# Designing a nanobody against a bacterial zinc ribbon protein

The target is a putative zinc ribbon domain-containing protein from bacteria.

Target sequence: MKEYKKCQSCAMPLKKTEARGTEKNLSKSAMYCKHCYQEGEFTQKDMSVEEMKQFVKATCIEMGLPKFLAGMYVKNLHKLERWK

Starting nanobody, numbered sequentially along the chain: QVQLQESGGGLVQPGGSLRLSCAASGFDIEDYLMYWVRQAPGEGREWVSVINGDGDDIYYADSVKGRFTIARDNVKNTLYLLMDSLKSDDTAVYYCAAFVLLLYDGTAQRHWGQGTQVTVSS

Backbone model:
């Protein structure tokens, strides 16, 4: 199984094992971070990719990233495996 | 500790070329959105160029498009700005910067360099 370097839901880095979410059997996810994925399920059920983009973008702006860079940060989010 | 260090600035004639480097220590740039900002004397900051973590999405300000090239080398942990066809309007202090969102912590990390002076003068 391919192990991804970034979360396939929100693009967050997954280098640290502590950042990874869990499968139903509590093993670490190869694909998703713990913010998005717990025990085999997405924590943001029924969320569209556009809603995820807005959430991540808003969070980036709240953390001090200018609006135009926040847009660039999420531009390719739809290419991640969760949203295909 | 965590540091971004710019180098490669200097005095150059109009039409000349420079390569700026931004070496990162204490963190890996591959996780970060990386960018260059410049500030000319008496003026506000201007975003020059931005490259995402994957390296497949790049922004250039209209004032530098076609003349400047941003590149990242994640193995050397270094960001570059290749500047060709330099004009006097490019005279500024150039800053390197990095940003990443860490949703599982509810935080972000942002790092800035100290700047490198580029002066384009006859």
């Amino acid at each position: 199984m391919k192990e991804y370097k970034k979360c396939q839901s929100c693009a967050m880095p997954l280098k640290k094992t502590e950042a990874r979410g869990t499968e139903k059997n509590l093993s670490k996810s190869a694909m998703y971070c713990k913010h998005c994925y717990q025990e085999g399920e997405f924590t943001q059920k029924d969320m569209s990719v556009e809603e995820m983009k807005q959430f991540v973008k808003a969070t980036c702006i709240e953390m001090g990233l200018p609006k135009f860079l926040a847009g660039m940060y999420v531009k390719n989010l739809h290419k991640l495996e969760r949203w295909k | 500790q965590v540091q971004l260090q710019e180098s490669g600035g200097g005095l150059v004639q109009p039409g000349g070329s420079l390569r700026l480097s931004c070496a990162a220590s204490g963190f890996d740039i591959e996780d970060y959105l990386m960018y260059w900002v410049r500030q000319a004397p008496g003026e506000g900051r201007e975003w020059v160029s931005v490259i995402n973590g994957d390296g497949d999405d790049i922004y250039y300000a209209d004032s530098v498009k076609g003349r400047f090239t941003i590149a990242r080398d994640n193995v050397k942990n270094t960001l570059y700005l290749l500047m060709d066809s330099l004009k006097s309007d490019d005279t500024a202090v150039y800053y390197c910067a990095a940003f990443v969102l860490l949703l599982y912590d509810g935080t972000a990390q942002r790092h800035w360099g100290q700047g490198t002076q580029v002066t384009v003068s006859s």

All structures and binding effects here are computed predictions, with no measurements behind them.

## CDR3 and its neighbours around target Y73

Round 1. The binder's F99, in CDR3, rests against target C60, L65 and Y73. After F99→T, does the nanobody bind more or less avidly?

Result: Less avidly, the prediction says. T99 still reaches Y73 and adds a backbone hydrogen bond to it, but loses C60 and L65. Threonine is probably too small and polar to replace the ring. Only improvements are carried forward, so the starting design remains the parent sequence.

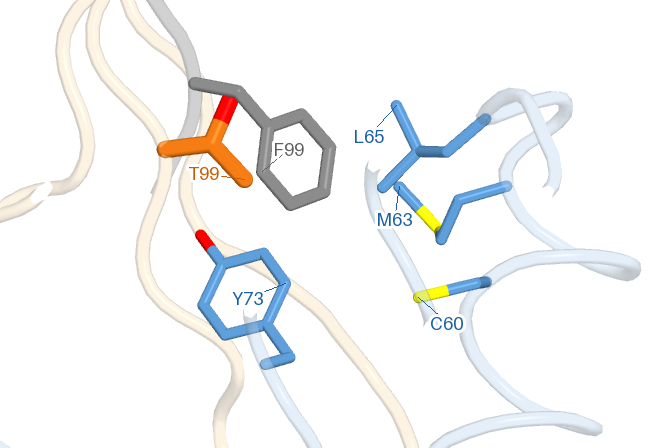
F99→T, with the old side chain in gray, the new one in orange and target C60, M63, L65 and Y73 in blue. Dashes in these pictures mark polar contacts in a single prediction; only those that persist from model to model count as bonds in the text.

Round 2. Binder D31 grazes target P13, and binder T107 grazes target M63. Is complex formation favoured or disfavoured by D31→S/T107→S?

Result: Neither; predicted binding is about the same. S31 settles against P13, while S107 stays at the fringe of M63. Neither original side chain appears essential.

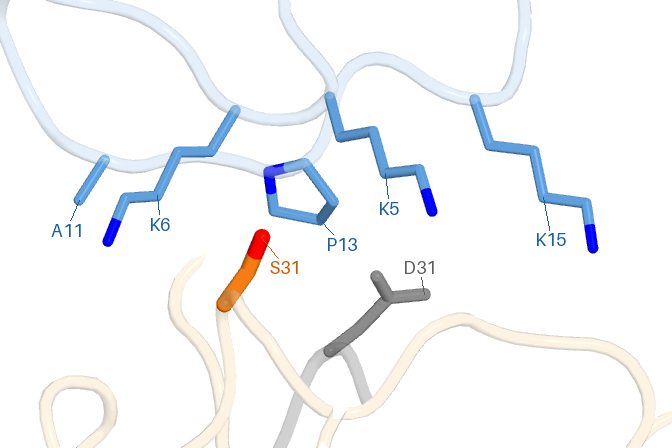
D31→S near target K6, A11, P13 and K15.

Round 3. Binder D57 lies against target M72 and forms a salt bridge with K75, while binder F99 covers target C60, L65 and Y73. Would D57→T/F99→W be a step backward?

Result: No, in the model it is more like standing still. T57 keeps only M72, and W99 keeps the phenylalanine's partners. The patch seems able to accept a larger aromatic ring.

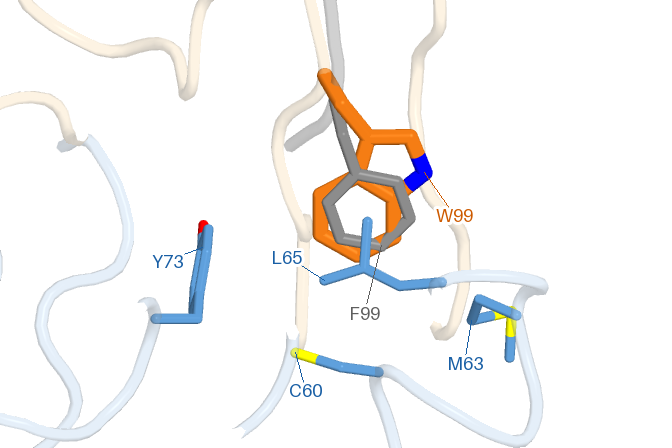
F99→W beside target C60, M63, L65 and Y73.

Round 4. Binder L101 touches target T59, C60 and Y73, with a backbone hydrogen bond to Y73. Its neighbour L102 meets target P13. Relative to the parent sequence, would L101→F/L102→M be expected to raise or lower binding?

Result: Lower it, most likely. F101 touches target M12 and T59 but gives up C60 and Y73, hydrogen bond included, and M102 finds no lasting partner. Both replacements are hydrophobic, which suggests that shape matters here too.

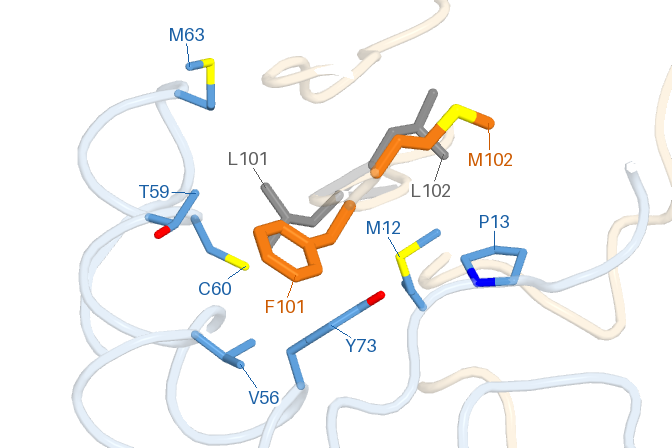
L101→F/L102→M among target M12, P13, T59, C60 and Y73.

Round 5. Binder L33, in CDR1, leans on target Y73, and binder Y104 lies against target M12, A19 and K34. Is binding more or less avid after L33→N/Y104→H?

Result: Far less avid, by prediction, and the nanobody shifts on the target. N33 hydrogen-bonds to Y73, while H104 moves to target H35 and makes a backbone hydrogen bond to Q44. The new polar links probably fail to repay the lost hydrophobic packing, though either substitution could be responsible.

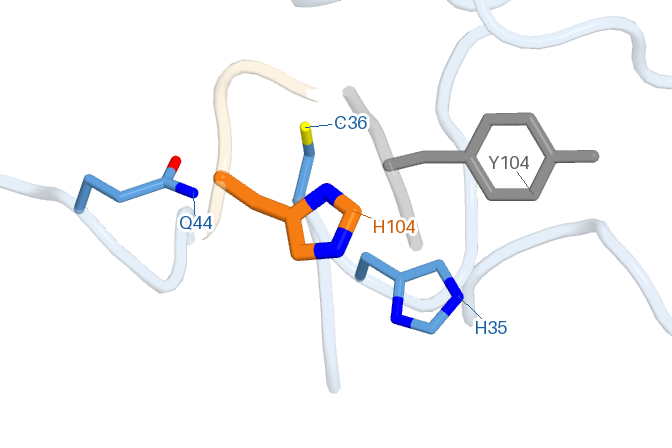
Y104→H near target H35, C36 and Q44, with the old binder laid onto the new pose.

Round 6. Binder F99 and L101 share target C60 and Y73, and reach L65 and T59 respectively. Does F99→T/L101→M favour or disfavour the complex?

Result: The modelled complex is disfavoured. M101 spreads further, to target M12 and V56, but loses its backbone hydrogen bond to Y73. T99 makes such a bond and nothing else. The missing ring may be explanation enough, as in round 1.

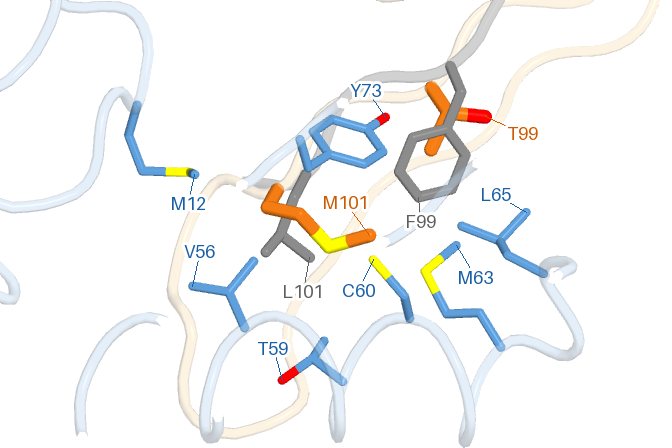
F99→T/L101→M among target M12, V56, C60, L65 and Y73.

## CDR1 and CDR2 along target F68 to N76

Round 7. Binder D57 touches target M72 and pairs with K75, whereas binder Q109 has no regular partner. Would D57→T/Q109→E set the binder back?

Result: No, predicted binding stays about level. T57 lies against M72 and K75 without the salt bridge, and E109 remains unengaged. That charge pair looks dispensable.

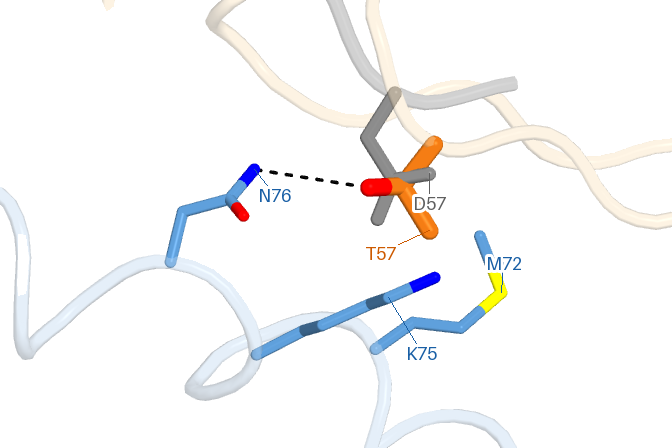
D57→T beside target M72, K75 and N76.

Round 8. Binder L33 sits against target Y73, and binder A108 against target M63. Should we expect L33→N/A108→V to raise or lower binding?

Result: Lower it, and by a wide predicted margin. V108 still meets M63, but N33 hardly reaches Y73, and binder D56 loses its hydrogen bond to target N76. Both rounds containing N33 fare very poorly, hinting that this position needs a nonpolar side chain, although neither tests it alone.

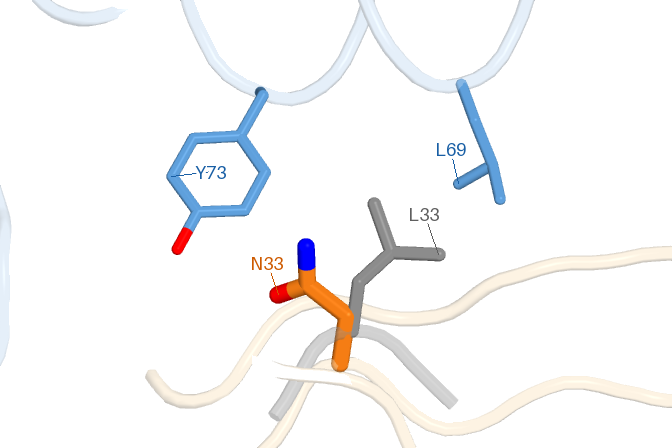
L33→N near target L69 and Y73.

Round 9. Binder Y59 rests on target F68, and binder F99 on target C60, L65 and Y73. With Y59→T/F99→M, does the nanobody hold on more or less avidly?

Result: Less avidly, the model suggests. The new threonine keeps F68. M99 touches target L65, L69 and Y73, with a backbone hydrogen bond to Y73, but misses C60. A flexible chain may fill this space less well than a ring, though the change at binder position 59 could contribute.

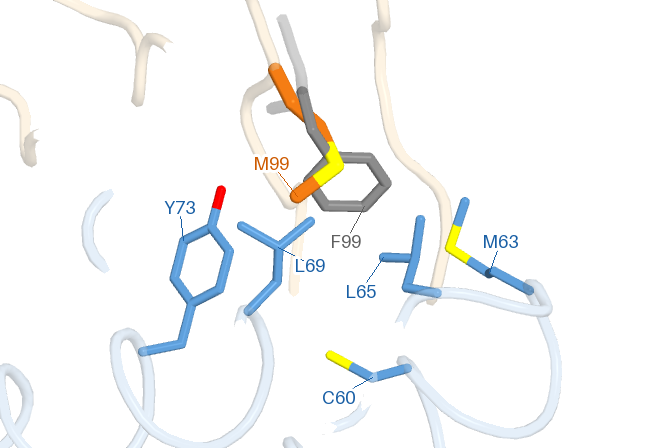
F99→M among target C60, L65, L69 and Y73.

Round 10. Binder D57 engages target M72 and K75, while binder R110 only brushes target G64 and L65. Is association favoured or disfavoured by D57→T/R110→M?

Result: Neither; the prediction hardly moves. T57 trades the salt bridge for a hydrogen bond to target N76, and M110 settles on L65. Binder W47, in the framework, loses target P66 and L69, so gains and losses may cancel.

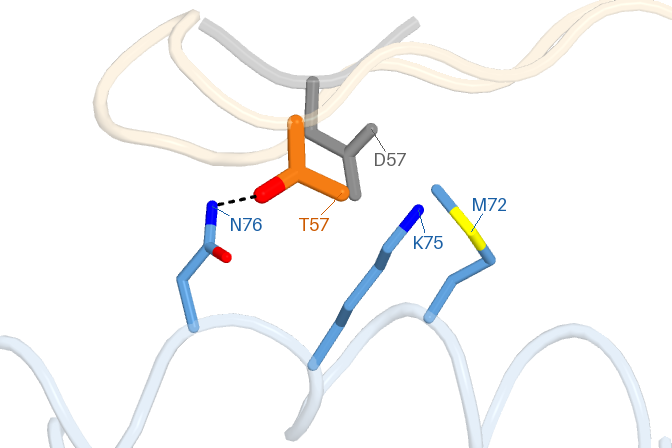
D57→T with target M72, K75 and N76.

Round 11. Binder D56 hydrogen-bonds to target N76, and binder Y59 lies on target F68. Would D56→E/Y59→S be a step backward?

Result: No, a predicted step forward, and the pair joins the parent sequence. E56 has no stable contact, while S59 touches both F68 and target M72. Binder L33 gains target L65 and L69, and binder Y35 also reaches L65. Removing the bulky tyrosine may let this face sit closer, but the effects of the two substitutions cannot be separated.

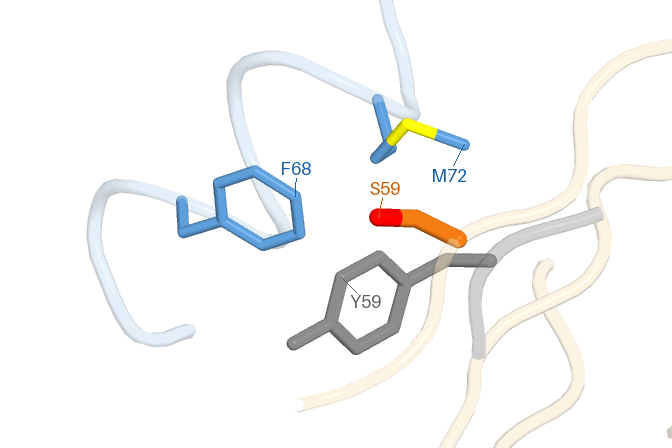
Y59→S beside target F68 and M72.

Round 12. In the new parent sequence, binder D28 forms a salt bridge with target K15, and binder G53 makes no consistent contact. Would D28→T/G53→W be expected to raise or lower binding?

Result: Raise it, according to the prediction, and both are kept. T28 only grazes K15. W53 nestles among target K6, A11, Y73 and L80 and hydrogen-bonds to the backbone of Y73, while binder D54 gains a bond to target N76. Tryptophan offers a broad surface and a hydrogen-bond donor where glycine has no side chain. That plausibly helps, though it is not tested without T28.

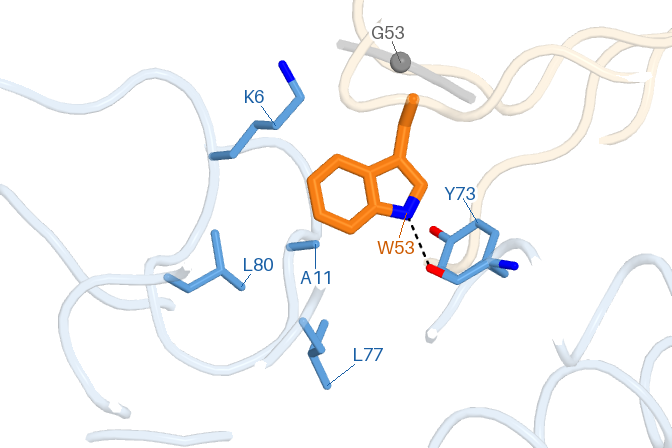
G53→W among target K6, A11, Y73, L77 and L80.

## The loops around target F55, M63 and L65

Round 13. Binder L103 fits against target C10, H35 and F55, and binder A108 touches target M63. After L103→W/A108→Y, is binding more or less avid?

Result: Less avid, as modelled. W103 keeps the leucine's partners and adds target V56, and Y108 stays on M63. The contacts do not explain the decline.

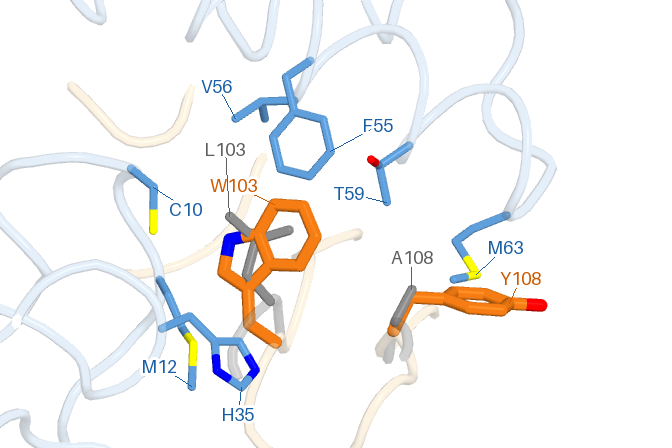
L103→W/A108→Y near target C10, H35, F55, V56 and M63.

Round 14. Binder L33 touches target Y73, and binder R110 now hydrogen-bonds to the backbone of target M63. Is complex formation favoured or disfavoured by L33→M/R110→M?

Result: Neither; computed binding is essentially unaffected. M33 extends across target L65, L69, M72 and Y73, while M110 exchanges the hydrogen bond for contact with L65. Methionine, nonpolar and flexible, seems an acceptable stand-in for leucine here.

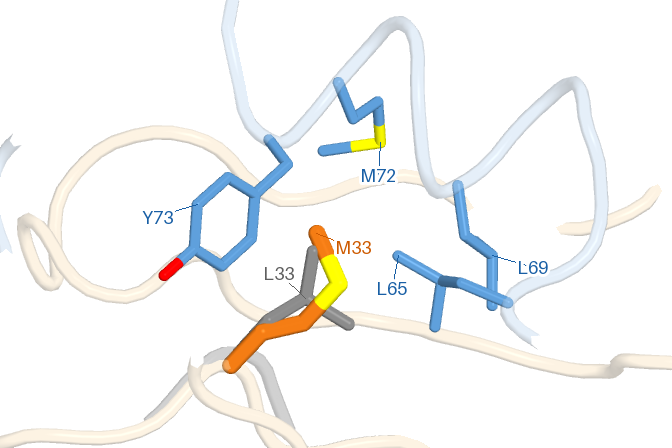
L33→M among target L65, L69, M72 and Y73.

## The surface around target M72, and the edge at K34

Round 15. Binder D57 lies against target M72 and K75, with a salt bridge to K75 and now a hydrogen bond to N76. Would D57→I be a step backward?

Result: Yes, predicted binding worsens sharply. I57 keeps the packing but can make neither polar link. Binder N52, W53 and D54 also lose their hydrogen bonds to target M72, Y73 and N76 respectively. A purely nonpolar side chain here appears to unsettle the CDR2 hydrogen-bond network.

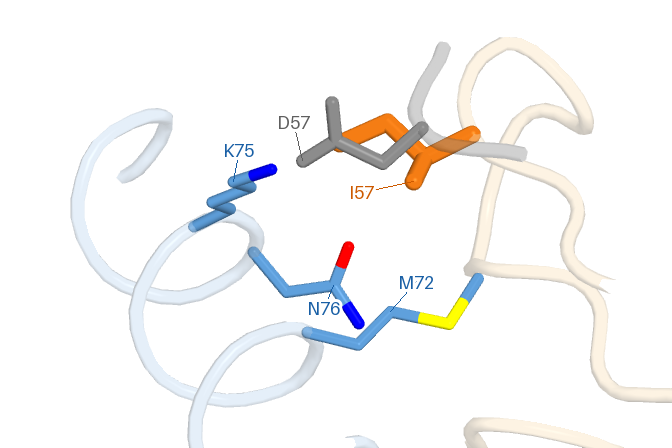
D57→I beside target M72, K75 and N76.

Round 16. Binder V50 is tucked against target L69 and M72. Relative to the parent sequence, should V50→F raise or lower binding?

Result: Lower it greatly, the model indicates. F50 touches the same residues, but binder N52 and W53 lose their hydrogen bonds to the target backbone, and W53 slips off target A11. The ring probably acts as a wedge in a space sized for valine.

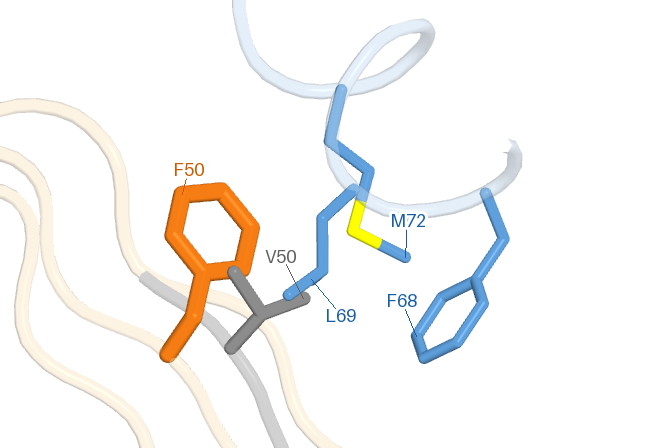
V50→F near target F68, L69 and M72.

Round 17. Binder S59 contacts target F68 and M72, and binder Y104 contacts target M12, A19 and K34. After S59→G/Y104→R, does the nanobody bind more or less avidly?

Result: Much less avidly, by prediction. G59 retains only a glancing contact with M72. R104 loses M12 and A19 and brings its positive charge close to that of K34. Repulsion and lost packing are both plausible causes.

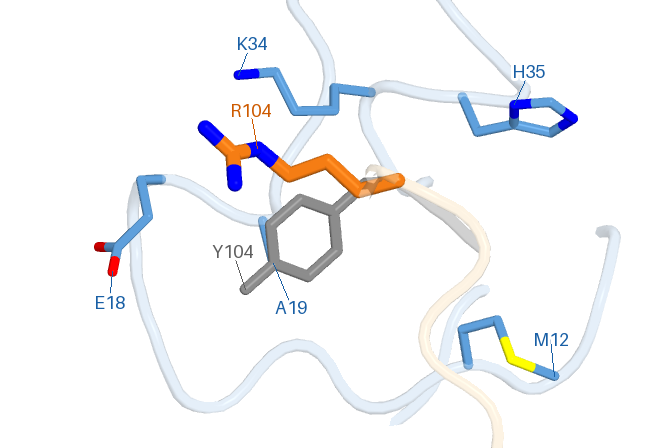
Y104→R near target M12, A19, K34 and H35.

Round 18. Binder D57 still touches target M72, pairs with K75 and hydrogen-bonds to N76. Is the complex favoured or disfavoured by D57→T alone?

Result: Favoured in the model, and T57 enters the parent sequence. It gives up the salt bridge but keeps the packing and the N76 bond, while binder N52 gains a hydrogen bond to the backbone of target Y73. Threonine branches like isoleucine but carries a hydroxyl, which likely preserves the polar network. Rounds 3, 7 and 10 include the same substitution without a gain, so its benefit may depend on the remodelled CDR2, or be masked there by the accompanying changes.

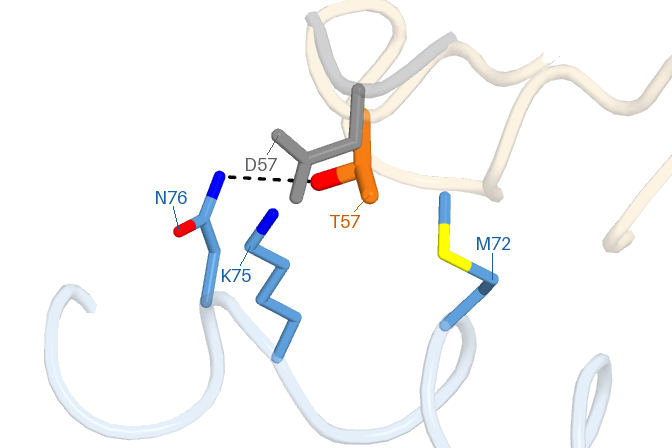
D57→T against target M72, K75 and N76.

Round 19. Binder L33 rests on target Y73, while binder R110 touches target G64 and hydrogen-bonds to the backbones of M63 and G64. Would L33→Y/R110→W set the binder back?

Result: Yes, predicted binding falls steeply. Y33 spans target L65, L69, M72 and Y73 and hydrogen-bonds to the L69 backbone. W110 gains L65 but drops the bond to G64. Meanwhile binder L101 and L102 lose target C60 and P13 respectively, so the added bulk may push CDR3 out of place.

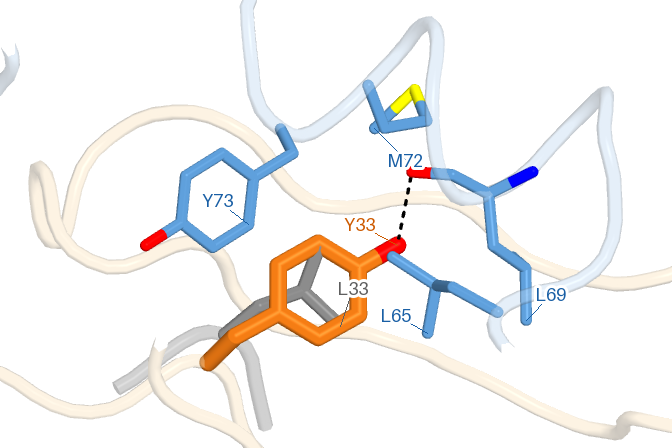
L33→Y among target L65, L69, M72 and Y73.

## The interface as a whole

The best design comes from round 18 and carries D28→T/G53→W/D56→E/D57→T/Y59→S. It is predicted to bind far better than the starting nanobody, and its interface is modelled with confidence.

Final sequence: QVQLQESGGGLVQPGGSLRLSCAASGFTIEDYLMYWVRQAPGEGREWVSVINWDGETISYADSVKGRFTIARDNVKNTLYLLMDSLKSDDTAVYYCAAFVLLLYDGTAQRHWGQGTQVTVSS

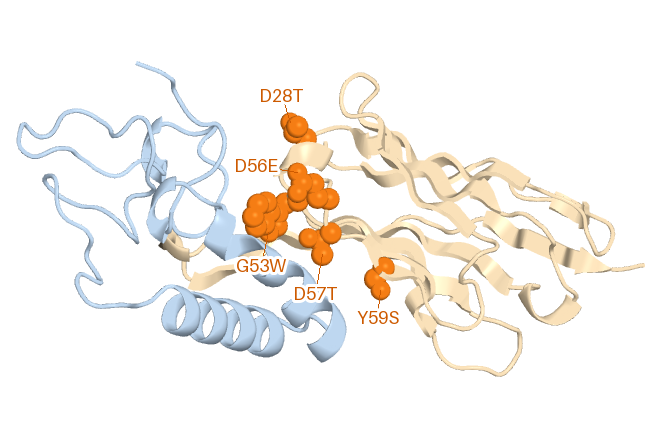
The final complex, with the target in pale blue, the binder in pale orange and the side chains that differ from the start as orange spheres.

## What this target wants from a binder

The predictions favour a hydrophobic centre around target Y73, with an aromatic ring at binder position 99, leucine at 101, and leucine or perhaps methionine at 33. Further along CDR3, they favour keeping L102 on target P13, L103 on target C10, H35 and F55, and Y104 on target M12, A19 and K34. Most of these preferences are inferred from paired substitutions.

Every predicted gain involves CDR2. The favoured combination has a compact valine at 50, tryptophan at 53 reaching target K6, A11, Y73 and L80, and a small serine at 59. Position 57 does best with threonine, which can lie against target M72 and K75 while hydrogen-bonding to N76. In the final model, binder T28 and E56 add polar links to target K15 and K79 respectively.

The clearest things to avoid, each tested alone, are threonine at binder position 99, phenylalanine at 50 and isoleucine at 57. Paired substitutions also argue against asparagine or tyrosine at 33, extra bulk at 103 and 108, and a positive charge beside target K34. Touching more of the target is not enough: the predictions favour side chains that fit the available space and leave their neighbours' packing and hydrogen bonds intact.